The target was the stress-response A/B barrel domain-containing protein from leotiomyceta.

Target sequence: MTIVHIVLFEFAADADAEAVNDICKRMLNLSNTCRHPENGQQYVFNGMGGKNNSPEGHDGGLTHAFISHFVSEADRKYYLEKDPVHLAFVESVKPLVKLLKVVDFEDGVF

Starting minibinder sequence: SEVEREKRAYIEIIRIFLAQMKAAPGKYDQKEVRRLQKKLDRMLGAGDPSLEQARNLAIEVNNFKNSQ

In silico complex, binder last:
């Protein structure tokens, strides 16, 4: 089973809209730019992401959601802890973000 | 085994991306989506694929999806 990695952002209300859009594009592009240390191949599989349009009033102010997939815990661990492309991205997103939530799961595991 | 778990994960990823691209014909060239679906069907129909075969197809699908 894949590991589903969900990243939820609240971008600051005063964040530059073009900067936010650029960050969103770069988030999706991590699937191209993050490379596995042992073989240089892609290992982050980004499926989708976008601006929150939920009408229910239960989003807590979150503005954007992104979903990535990992094939193993080892790949997720490398991404989170070591991958220099991902770590640089994290530093570039910090000034724009008011709140970050992350939820990971394997489908059907409760 | 770990190899079998990872192989299934790659196949799952391929299916997810193909389903997403089929649902968005205005964004993704459906001729190419069908070609990629046929590659998956052929790989699975030829017997038990290797981990490398599953990974390489997942990367090919990922590259196509991100190029659009």
């Amino acid at each position: 089973m894949t590991i589903v990695h969900i990243v939820l952002f609240e971008f600051a209300a005063d964040a530059d809209a073009e900067a936010v859009n650029d960050i969103c594009k770069r988030m999706l592009n991590l699937s191209n730019t993050c490379r596995h240390p042992e073989n240089g191949q892609q290992y982050v599989f980004n499926g989708m992401g976008g601006k929150n349009n939920s009408p229910e009033g239960h989003d807590g102010g979150l503005t954007h959601a992104f979903i990535s997939h990992f094939v193993s815990e080892a790949d997720r661990k490398y991404y989170l802890e070591k991958d220099p492309v991902h770590l640089a991205f994290v530093e570039s997103v910090k000034p724009l973000v008011k709140l970050l939530k992350v939820v990971d799961f394997e489908d059907g595991v409760f | 085994s770990e190899v079998e778990r990872e192989k299934r994960a790659y196949i799952e990823i391929i299916r997810i991306f193909l389903a997403q691209m089929k649902a968005a014909p205005g964004k993704y060239d459906q001729k190419e989506v069908r070609r990629l679906q046929k590659k998956l069907d052929r790989m699975l129909g030829a017997g038990d694929p290797s981990l490398e075969q599953a990974r390489n197809l997942a990367i090919e699908v990922n590259n196509f999806k991100n190029s659009q």

All structures and outcomes here were computed, with a prediction model scoring each interface, and none was confirmed by experiment.

The first variant put tryptophan in place of Phe17, on binder helix 1, where the phenyl ring lay against the target's Phe45, Asn46 and Gly47. It was inferior by the score to the starting design, which remained the reference, the design on which each new variant was built and against which it was judged. Trp17 kept Asn46 and reached the target's Met48 but left Phe45 and Gly47, suggesting that the larger ring could not settle in the same spot.

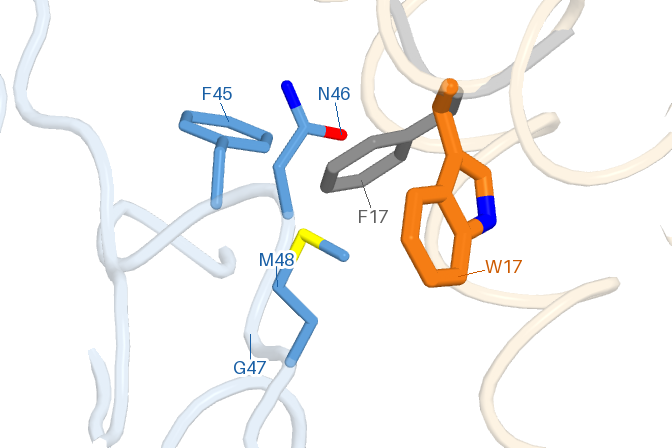
Tryptophan in place of binder Phe17 beside target Phe45, Asn46, Gly47 and Met48, with the old side chain gray, the new one orange and target residues blue. The close-ups each come from a single predicted structure, whose polar contacts are dashed; the text follows the consensus of the predictions, so the two can differ.

The next variant combined aspartate in place of Glu6, leucine in place of Ala9 and glutamate in place of Ala58. On helix 1, Glu6 had touched the target's Ser72 and Ala9 its Thr2 and Val71, while Ala58 on helix 3 had met its Phe45. The combination was far inferior by the score and was dropped. The model could not place the binder reliably, so there were no new contacts to interpret. Crowding at either alanine site was plausible, but this variant could not assign blame.

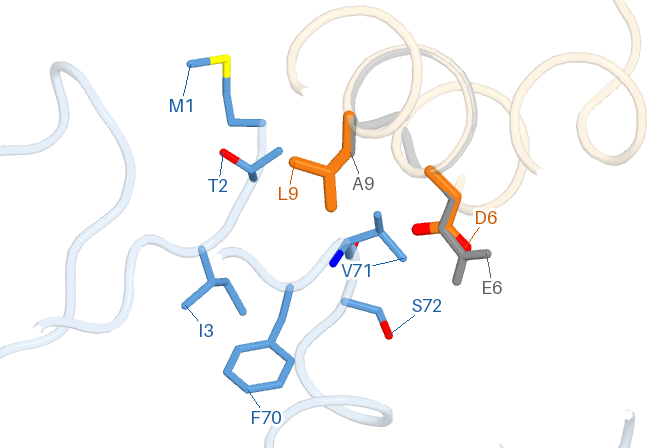
Leucine in place of binder Ala9 and aspartate in place of Glu6, overlaid on the reference pose near target Thr2, Val71 and Ser72.

Threonine in place of Arg55 changed a helix 3 residue that hydrogen-bonded to the target's Gln41. By the score, the variant was level with the reference and was not kept. Thr55 only grazed Gln41, binder Ile59 lost contact with target Phe45, and binder Asn62 gained a hydrogen bond to target Gln42. Either the arginine's bond was worth little or the new bond offset it.

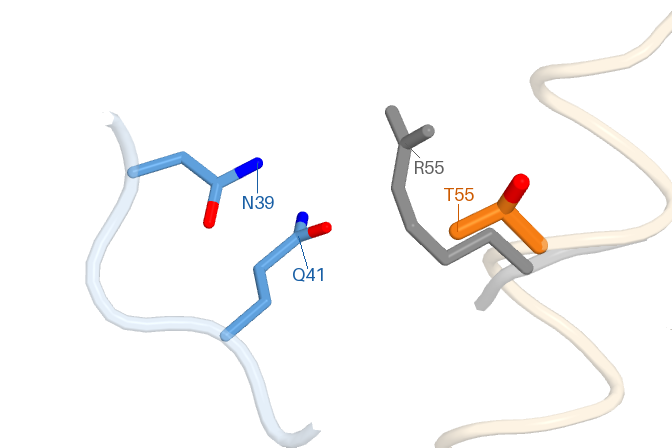
Threonine in place of binder Arg55, with target Asn39 and Gln41.

Tyrosine in place of Phe17 came together with lysine in place of Ala58 and glycine in place of Asn66. Phe17 had covered the target's Phe45 through Gly47, Ala58 had touched the same Phe45, and Asn66 on helix 3 had hydrogen-bonded to target Ser31 and Asn32. This set proved far inferior by the score and was discarded. No dependable arrangement of the complex emerged. Glycine removes side-chain bonds and tends to destabilize helices, and lysine brings charge to a nonpolar contact, but neither effect was separated from that of the tyrosine.

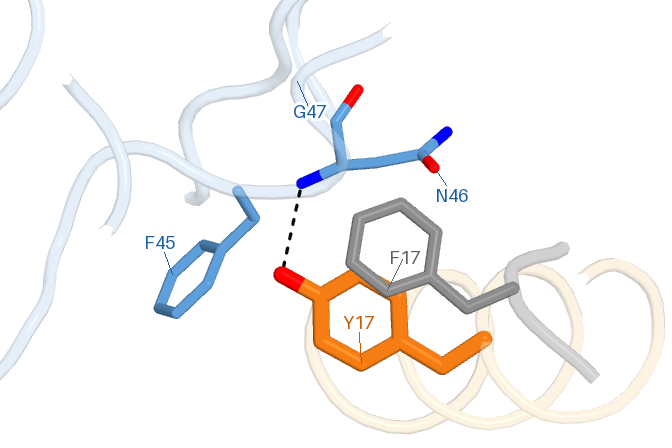
Tyrosine in place of binder Phe17, with target Phe45, Asn46 and Gly47.

Lysine in place of Phe17 exchanged the ring lying on target Phe45, Asn46 and Gly47 for a flexible, charged chain. The score was essentially unchanged, and the reference stood. Lys17 rested on Asn46 alone, and the backbone of binder Ile13 gained a hydrogen bond to that residue. Meanwhile, the binder's Gln20 left target Met48, and its Lys65 and Asn66 lost their bonds to the target's Gly47 backbone and Ser31, respectively. Gains and losses may have balanced, and an aromatic ring was evidently not required here.

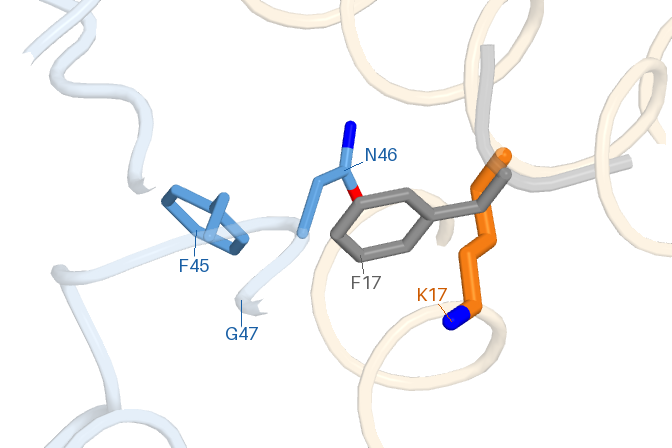
Lysine in place of binder Phe17, with target Phe45, Asn46 and Gly47.

With leucine in place of Ala58, a larger nonpolar group replaced the methyl touching the target's Phe45. The variant was comparable by the score and was set aside. Leu58 still met Phe45, but binder Ile59 no longer did, and binder Glu12 lost its hydrogen bond to the backbone of target Thr2. The leucine seemed to take over its neighbor's contact with little net benefit.

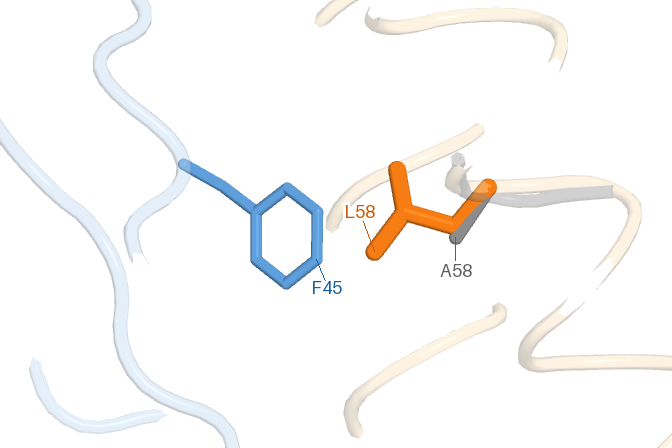
Leucine in place of binder Ala58, with target Phe45.

Arginine in place of Ile13 altered a helix 1 residue nestled among the target's Thr2, Phe45 and His69. The result was far inferior by the score, leaving the reference as it was. The binder's position on the target became uncertain. Most likely, a long, charged side chain was a poor substitute for a compact hydrophobic one at this sheltered site.

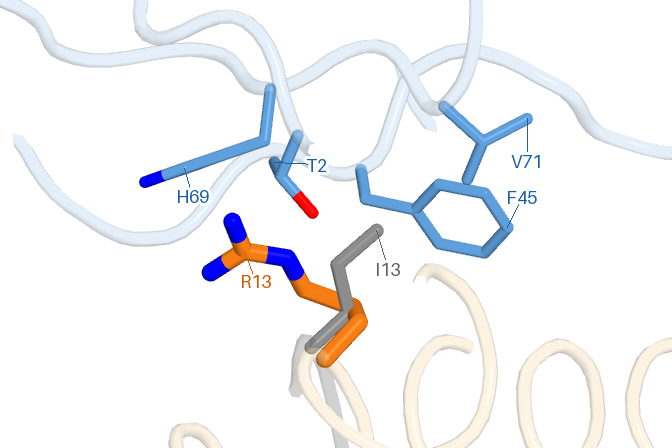
Arginine in place of binder Ile13, with target Thr2, Phe45, His69 and Val71.

Leucine in place of Ala9 was then tried alone, at the point where helix 1 met the target's Thr2 and Val71. It was inferior by the score and was not retained. Again the complex could not be modelled with confidence, perhaps because the helix approached too closely to accommodate leucine. The earlier combination containing this mutation had fallen further, so its other mutations had probably added to the damage.

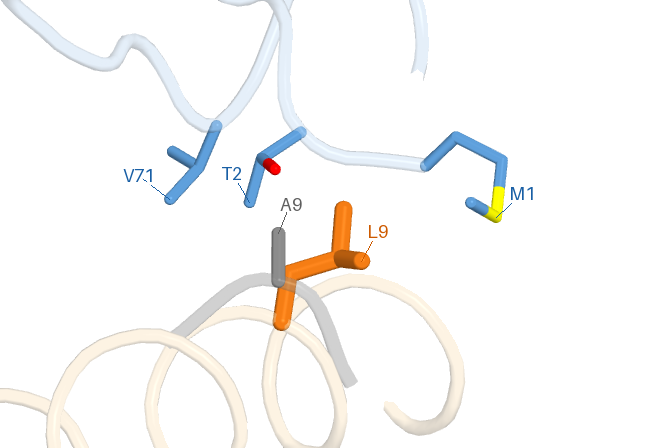
Leucine in place of binder Ala9, with target Met1, Thr2 and Val71.

Valine in place of Ile16 shortened a helix 1 side chain that only brushed the target's His69. The score hardly moved, and isoleucine stayed. Val16 had no consistent contact with the target, while binder Phe17 now reached His69. Position 16 appeared peripheral enough to lose a carbon without penalty.

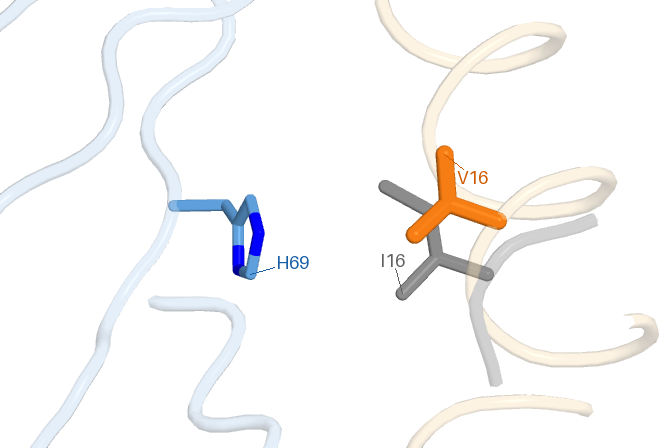
Valine in place of binder Ile16, with target His69.

Another variant carried tryptophan in place of Tyr10, whose ring extended from helix 1 onto the target's Phe45 and Val71. By the score it was inferior, so tyrosine was kept. Trp10 held the same partners, but the binder's Ala58 and Ile59 both came away from Phe45, and its Gln20 from target Met48. The bulkier ring may have preserved its own contacts at the expense of those made by helix 3.

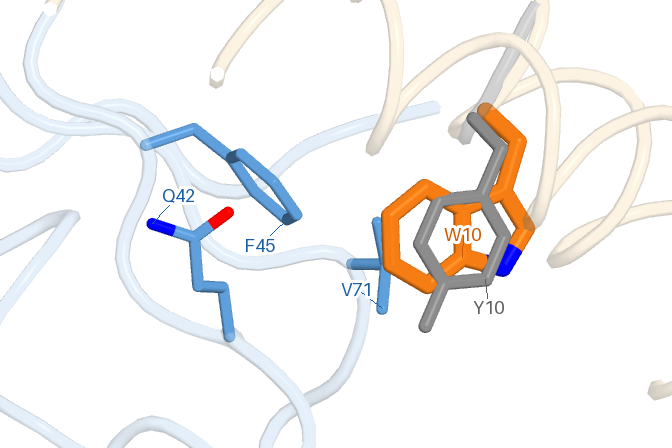
Tryptophan in place of binder Tyr10, with target Gln42, Phe45 and Val71.

Histidine in place of Arg5, tyrosine in place of Ile13 and tyrosine in place of Arg55 were introduced together. Arg5 on helix 1 had formed a salt bridge with target Glu106, Ile13 had sat against target Thr2, Phe45 and His69, and Arg55 had bonded to target Gln41. This variant came out inferior by the score and went no further. Its placement was too uncertain to reveal contacts. Losing the isoleucine was a reasonable suspect, given the result with arginine there, although either of the other mutations could have contributed.

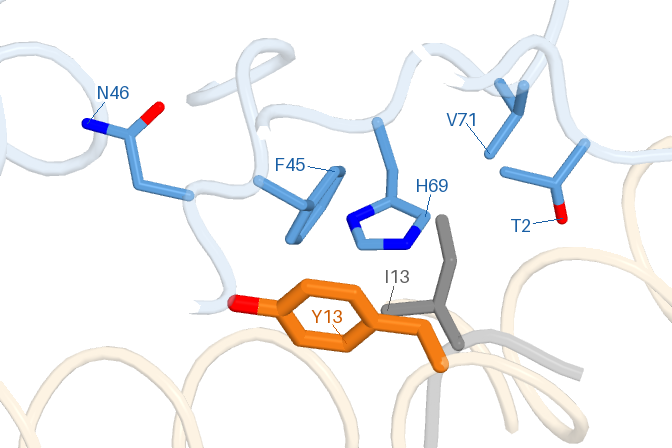
Tyrosine in place of binder Ile13, with target Thr2, Phe45, Asn46, His69 and Val71.

Aspartate in place of Asn62 put a negative charge on a helix 3 residue that leaned on the target's Phe45. The variant and the reference were about equal by the score, and asparagine remained. Asp62 kept the Phe45 contact and hydrogen-bonded to target Gln42, while binder Asn66 lost its close packing with target Asn32. The similar shapes of aspartate and asparagine probably made the exchange tolerable.

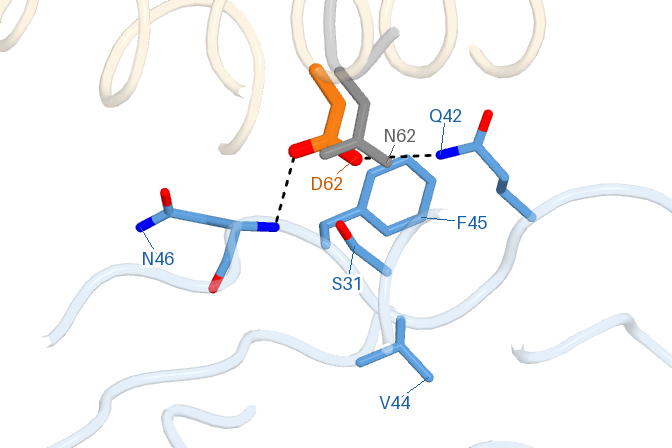
Aspartate in place of binder Asn62, with target Ser31, Gln42, Val44, Phe45 and Asn46.

Tyrosine in place of Glu6 swapped an acid for an aromatic ring where helix 1 touched the target's Ser72. It made no appreciable difference to the score and was not adopted. Tyr6 lay against Ser72 just as glutamate had, which suggested that this contact demanded no particular chemistry.

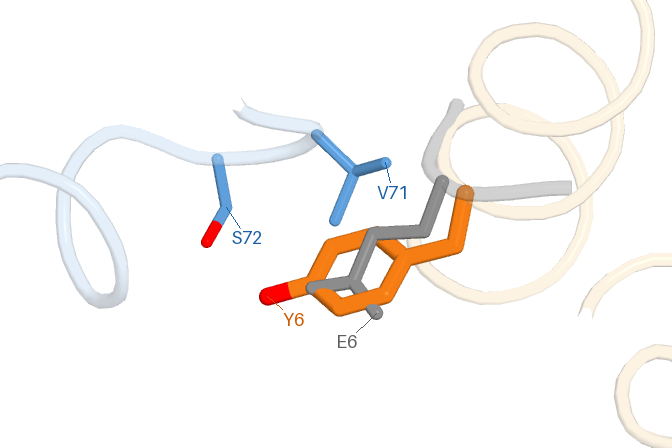
Tyrosine in place of binder Glu6, with target Val71 and Ser72.

Aspartate in place of Asn56 added a negative charge to helix 3, at a residue in only glancing contact with the target's Gln41. This variant was superior by the score and became the reference. Asp56 touched Gln41 just as lightly, so the contacts did not explain the gain.

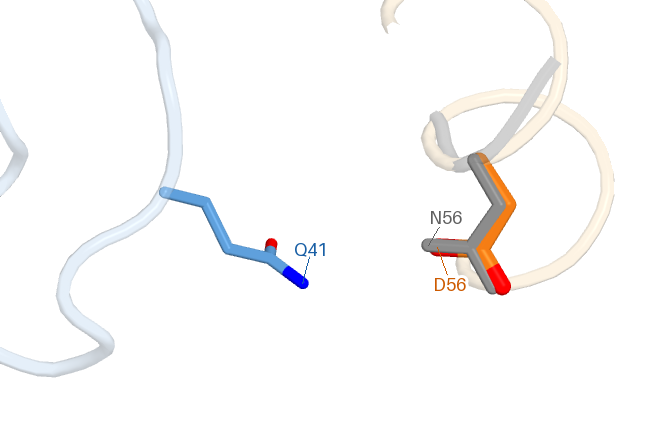
Aspartate in place of binder Asn56, with target Gln41.

On the design carrying Asp56, methionine in place of Phe17 replaced a ring that now rested on the target's Phe45 and Gly47. By the score it was far superior, and it took over as the reference. Met17 lay against target Asn46, as did binder Ile13, while binder Gln20 gained a hydrogen bond to Asn46 and binder Asn62 gained one to target Ser31. In exchange, Ile13 left target Thr2, Gln20 left target Met48, and binder Lys65 lost its bond to the target's Gly47 backbone.

A slender, flexible side chain may have let the binder close around Asn46 in a way that phenylalanine and tryptophan did not. Lysine had also settled on Asn46 without improving the score, so methionine's lack of charge probably mattered as well, although lysine had been tried before Asp56 was present.

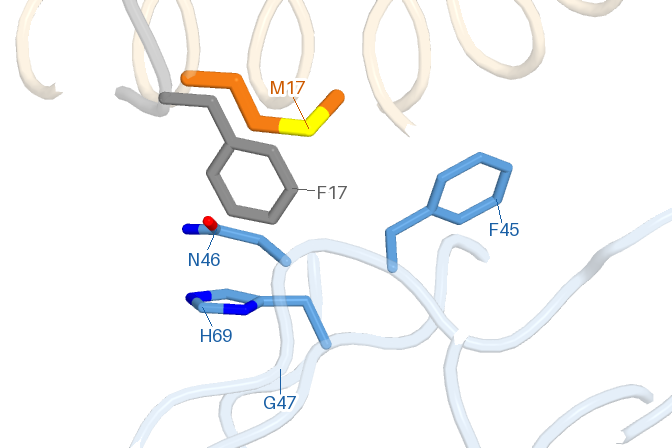
Methionine in place of binder Phe17, with target Phe45, Asn46, Gly47 and His69.

Arginine in place of Lys31 changed a helix 2 residue that had no regular partner on the target. The outcome was neutral by the score, and the reference kept its lysine. Arg31 did not engage the target either, and preserving a charge away from the interface presumably changed little.

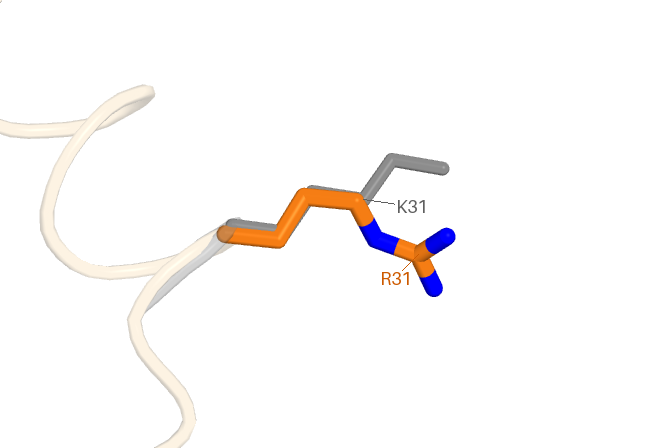
Arginine in place of binder Lys31, with no target residue near enough to be drawn.

Lysine in place of Arg8, leucine in place of Ile16 and phenylalanine in place of Met17 were combined on helix 1. Arg8 had made no lasting target contact, Ile16 had skimmed target Asn46, and Met17 had rested against it. The variant was far inferior by the score, and none of its mutations was carried forward. Lys8 stayed clear of the target, Leu16 met its His69, and Phe17 again covered its Phe45, Asn46 and Gly47. The binder's Ala9, Glu12 and Ile13 made new interactions with target Thr2, though Glu12 lost its packing there, and the binder's Ile13 and Gln20 both let go of Asn46. This partly reversed the changes seen with methionine, making the restored ring the likeliest cause, although it was not isolated here.

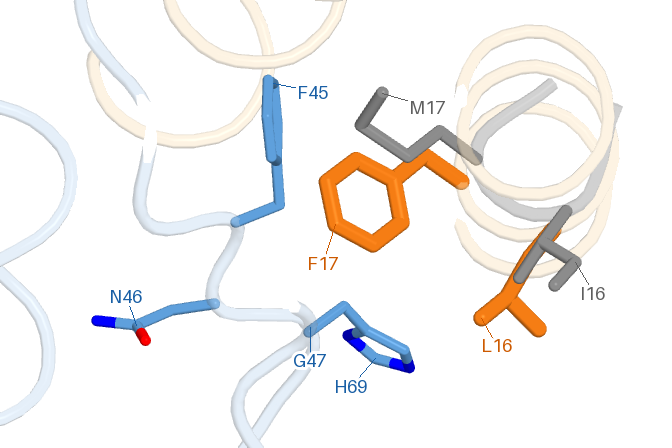
Phenylalanine in place of binder Met17 and leucine in place of Ile16, with target Phe45, Asn46, Gly47 and His69.

Serine in place of Arg42 was joined by leucine in place of Ala54 and glutamine in place of Asn62. Neither Arg42 on helix 2 nor Ala54 on helix 3 had consistently touched the target. Asn62 had leaned on target Phe45 and hydrogen-bonded to the target's Ser31 and Gln42 and the backbone of its Val44 and Asn46. Superior by the score, this variant became the reference. Gln62 kept those partners, now bonding to Ser31 through that residue's backbone, while Ser42 and Leu54 remained off the interface. Binder Asp56 gained a hydrogen bond to target Gln41, and binder Ile59 came against target Gln42. The longer amide may have reached the target backbone more comfortably, but the gain could be credited only to the mutations as a group.

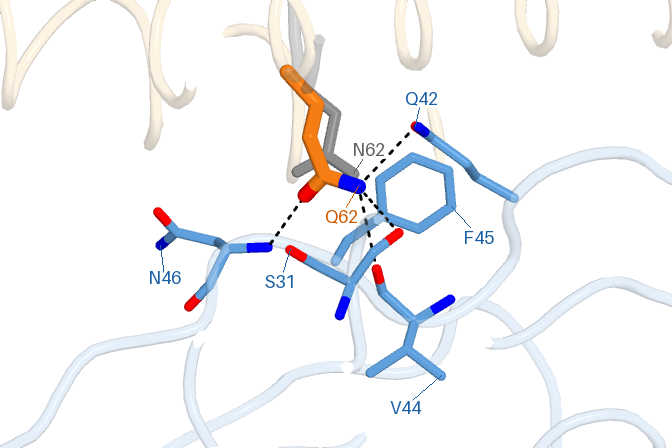
Glutamine in place of binder Asn62, with target Ser31, Gln42, Val44, Phe45 and Asn46.

That variant was the best design overall, carrying Met17, Ser42, Leu54, Asp56 and Gln62. It was far superior to the starting design by the score, and its interface was predicted with confidence.

Final minibinder sequence: SEVEREKRAYIEIIRIMLAQMKAAPGKYDQKEVRRLQKKLDSMLGAGDPSLEQLRDLAIEVQNFKNSQ

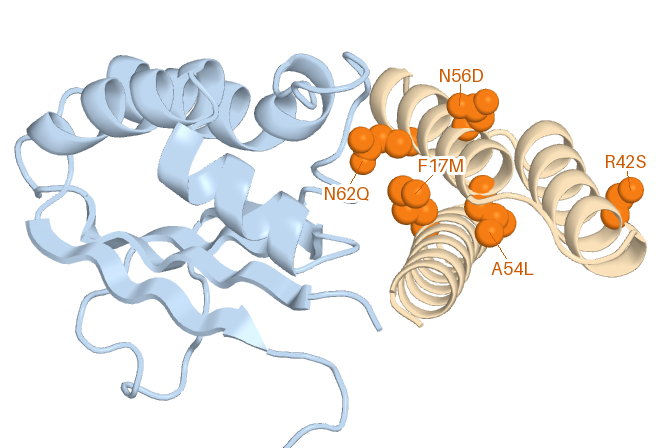
The whole final complex, with the target pale blue, the binder pale orange and the side chains that differ from the start as orange spheres.

Taken together, the predictions favored a binder whose helices 1 and 3 converged on the target's Phe45 and Asn46. On helix 1, they favored a small residue at position 9 against target Thr2 and Val71, tyrosine at 10 against Phe45 and Val71, and a compact hydrophobic isoleucine at 13 against Phe45, Asn46 and His69. The clearest gain came from flexible, uncharged methionine at 17, which lay on target Asn46 while binder Gln20 hydrogen-bonded to it.

On helix 3, the favored design set nonpolar Ala58 and Ile59 against target Phe45 and surrounded them with hydrogen-bonding side chains. Its Arg55 and Asp56 bonded to target Gln41, Asn63 to target Gln42, Lys65 to target Asn46, and Asn66 to target Ser31 and Asn32, while the amide at 62 engaged the target backbone. Aspartate was preferred to asparagine at 56, whereas binder positions 6, 16, 31, 55 and 58 each tolerated a substitution without benefit. The predictions disfavored extra bulk at 9, tryptophan at 10 or 17 and arginine at 13, and they pointed away from returning an aromatic ring to position 17.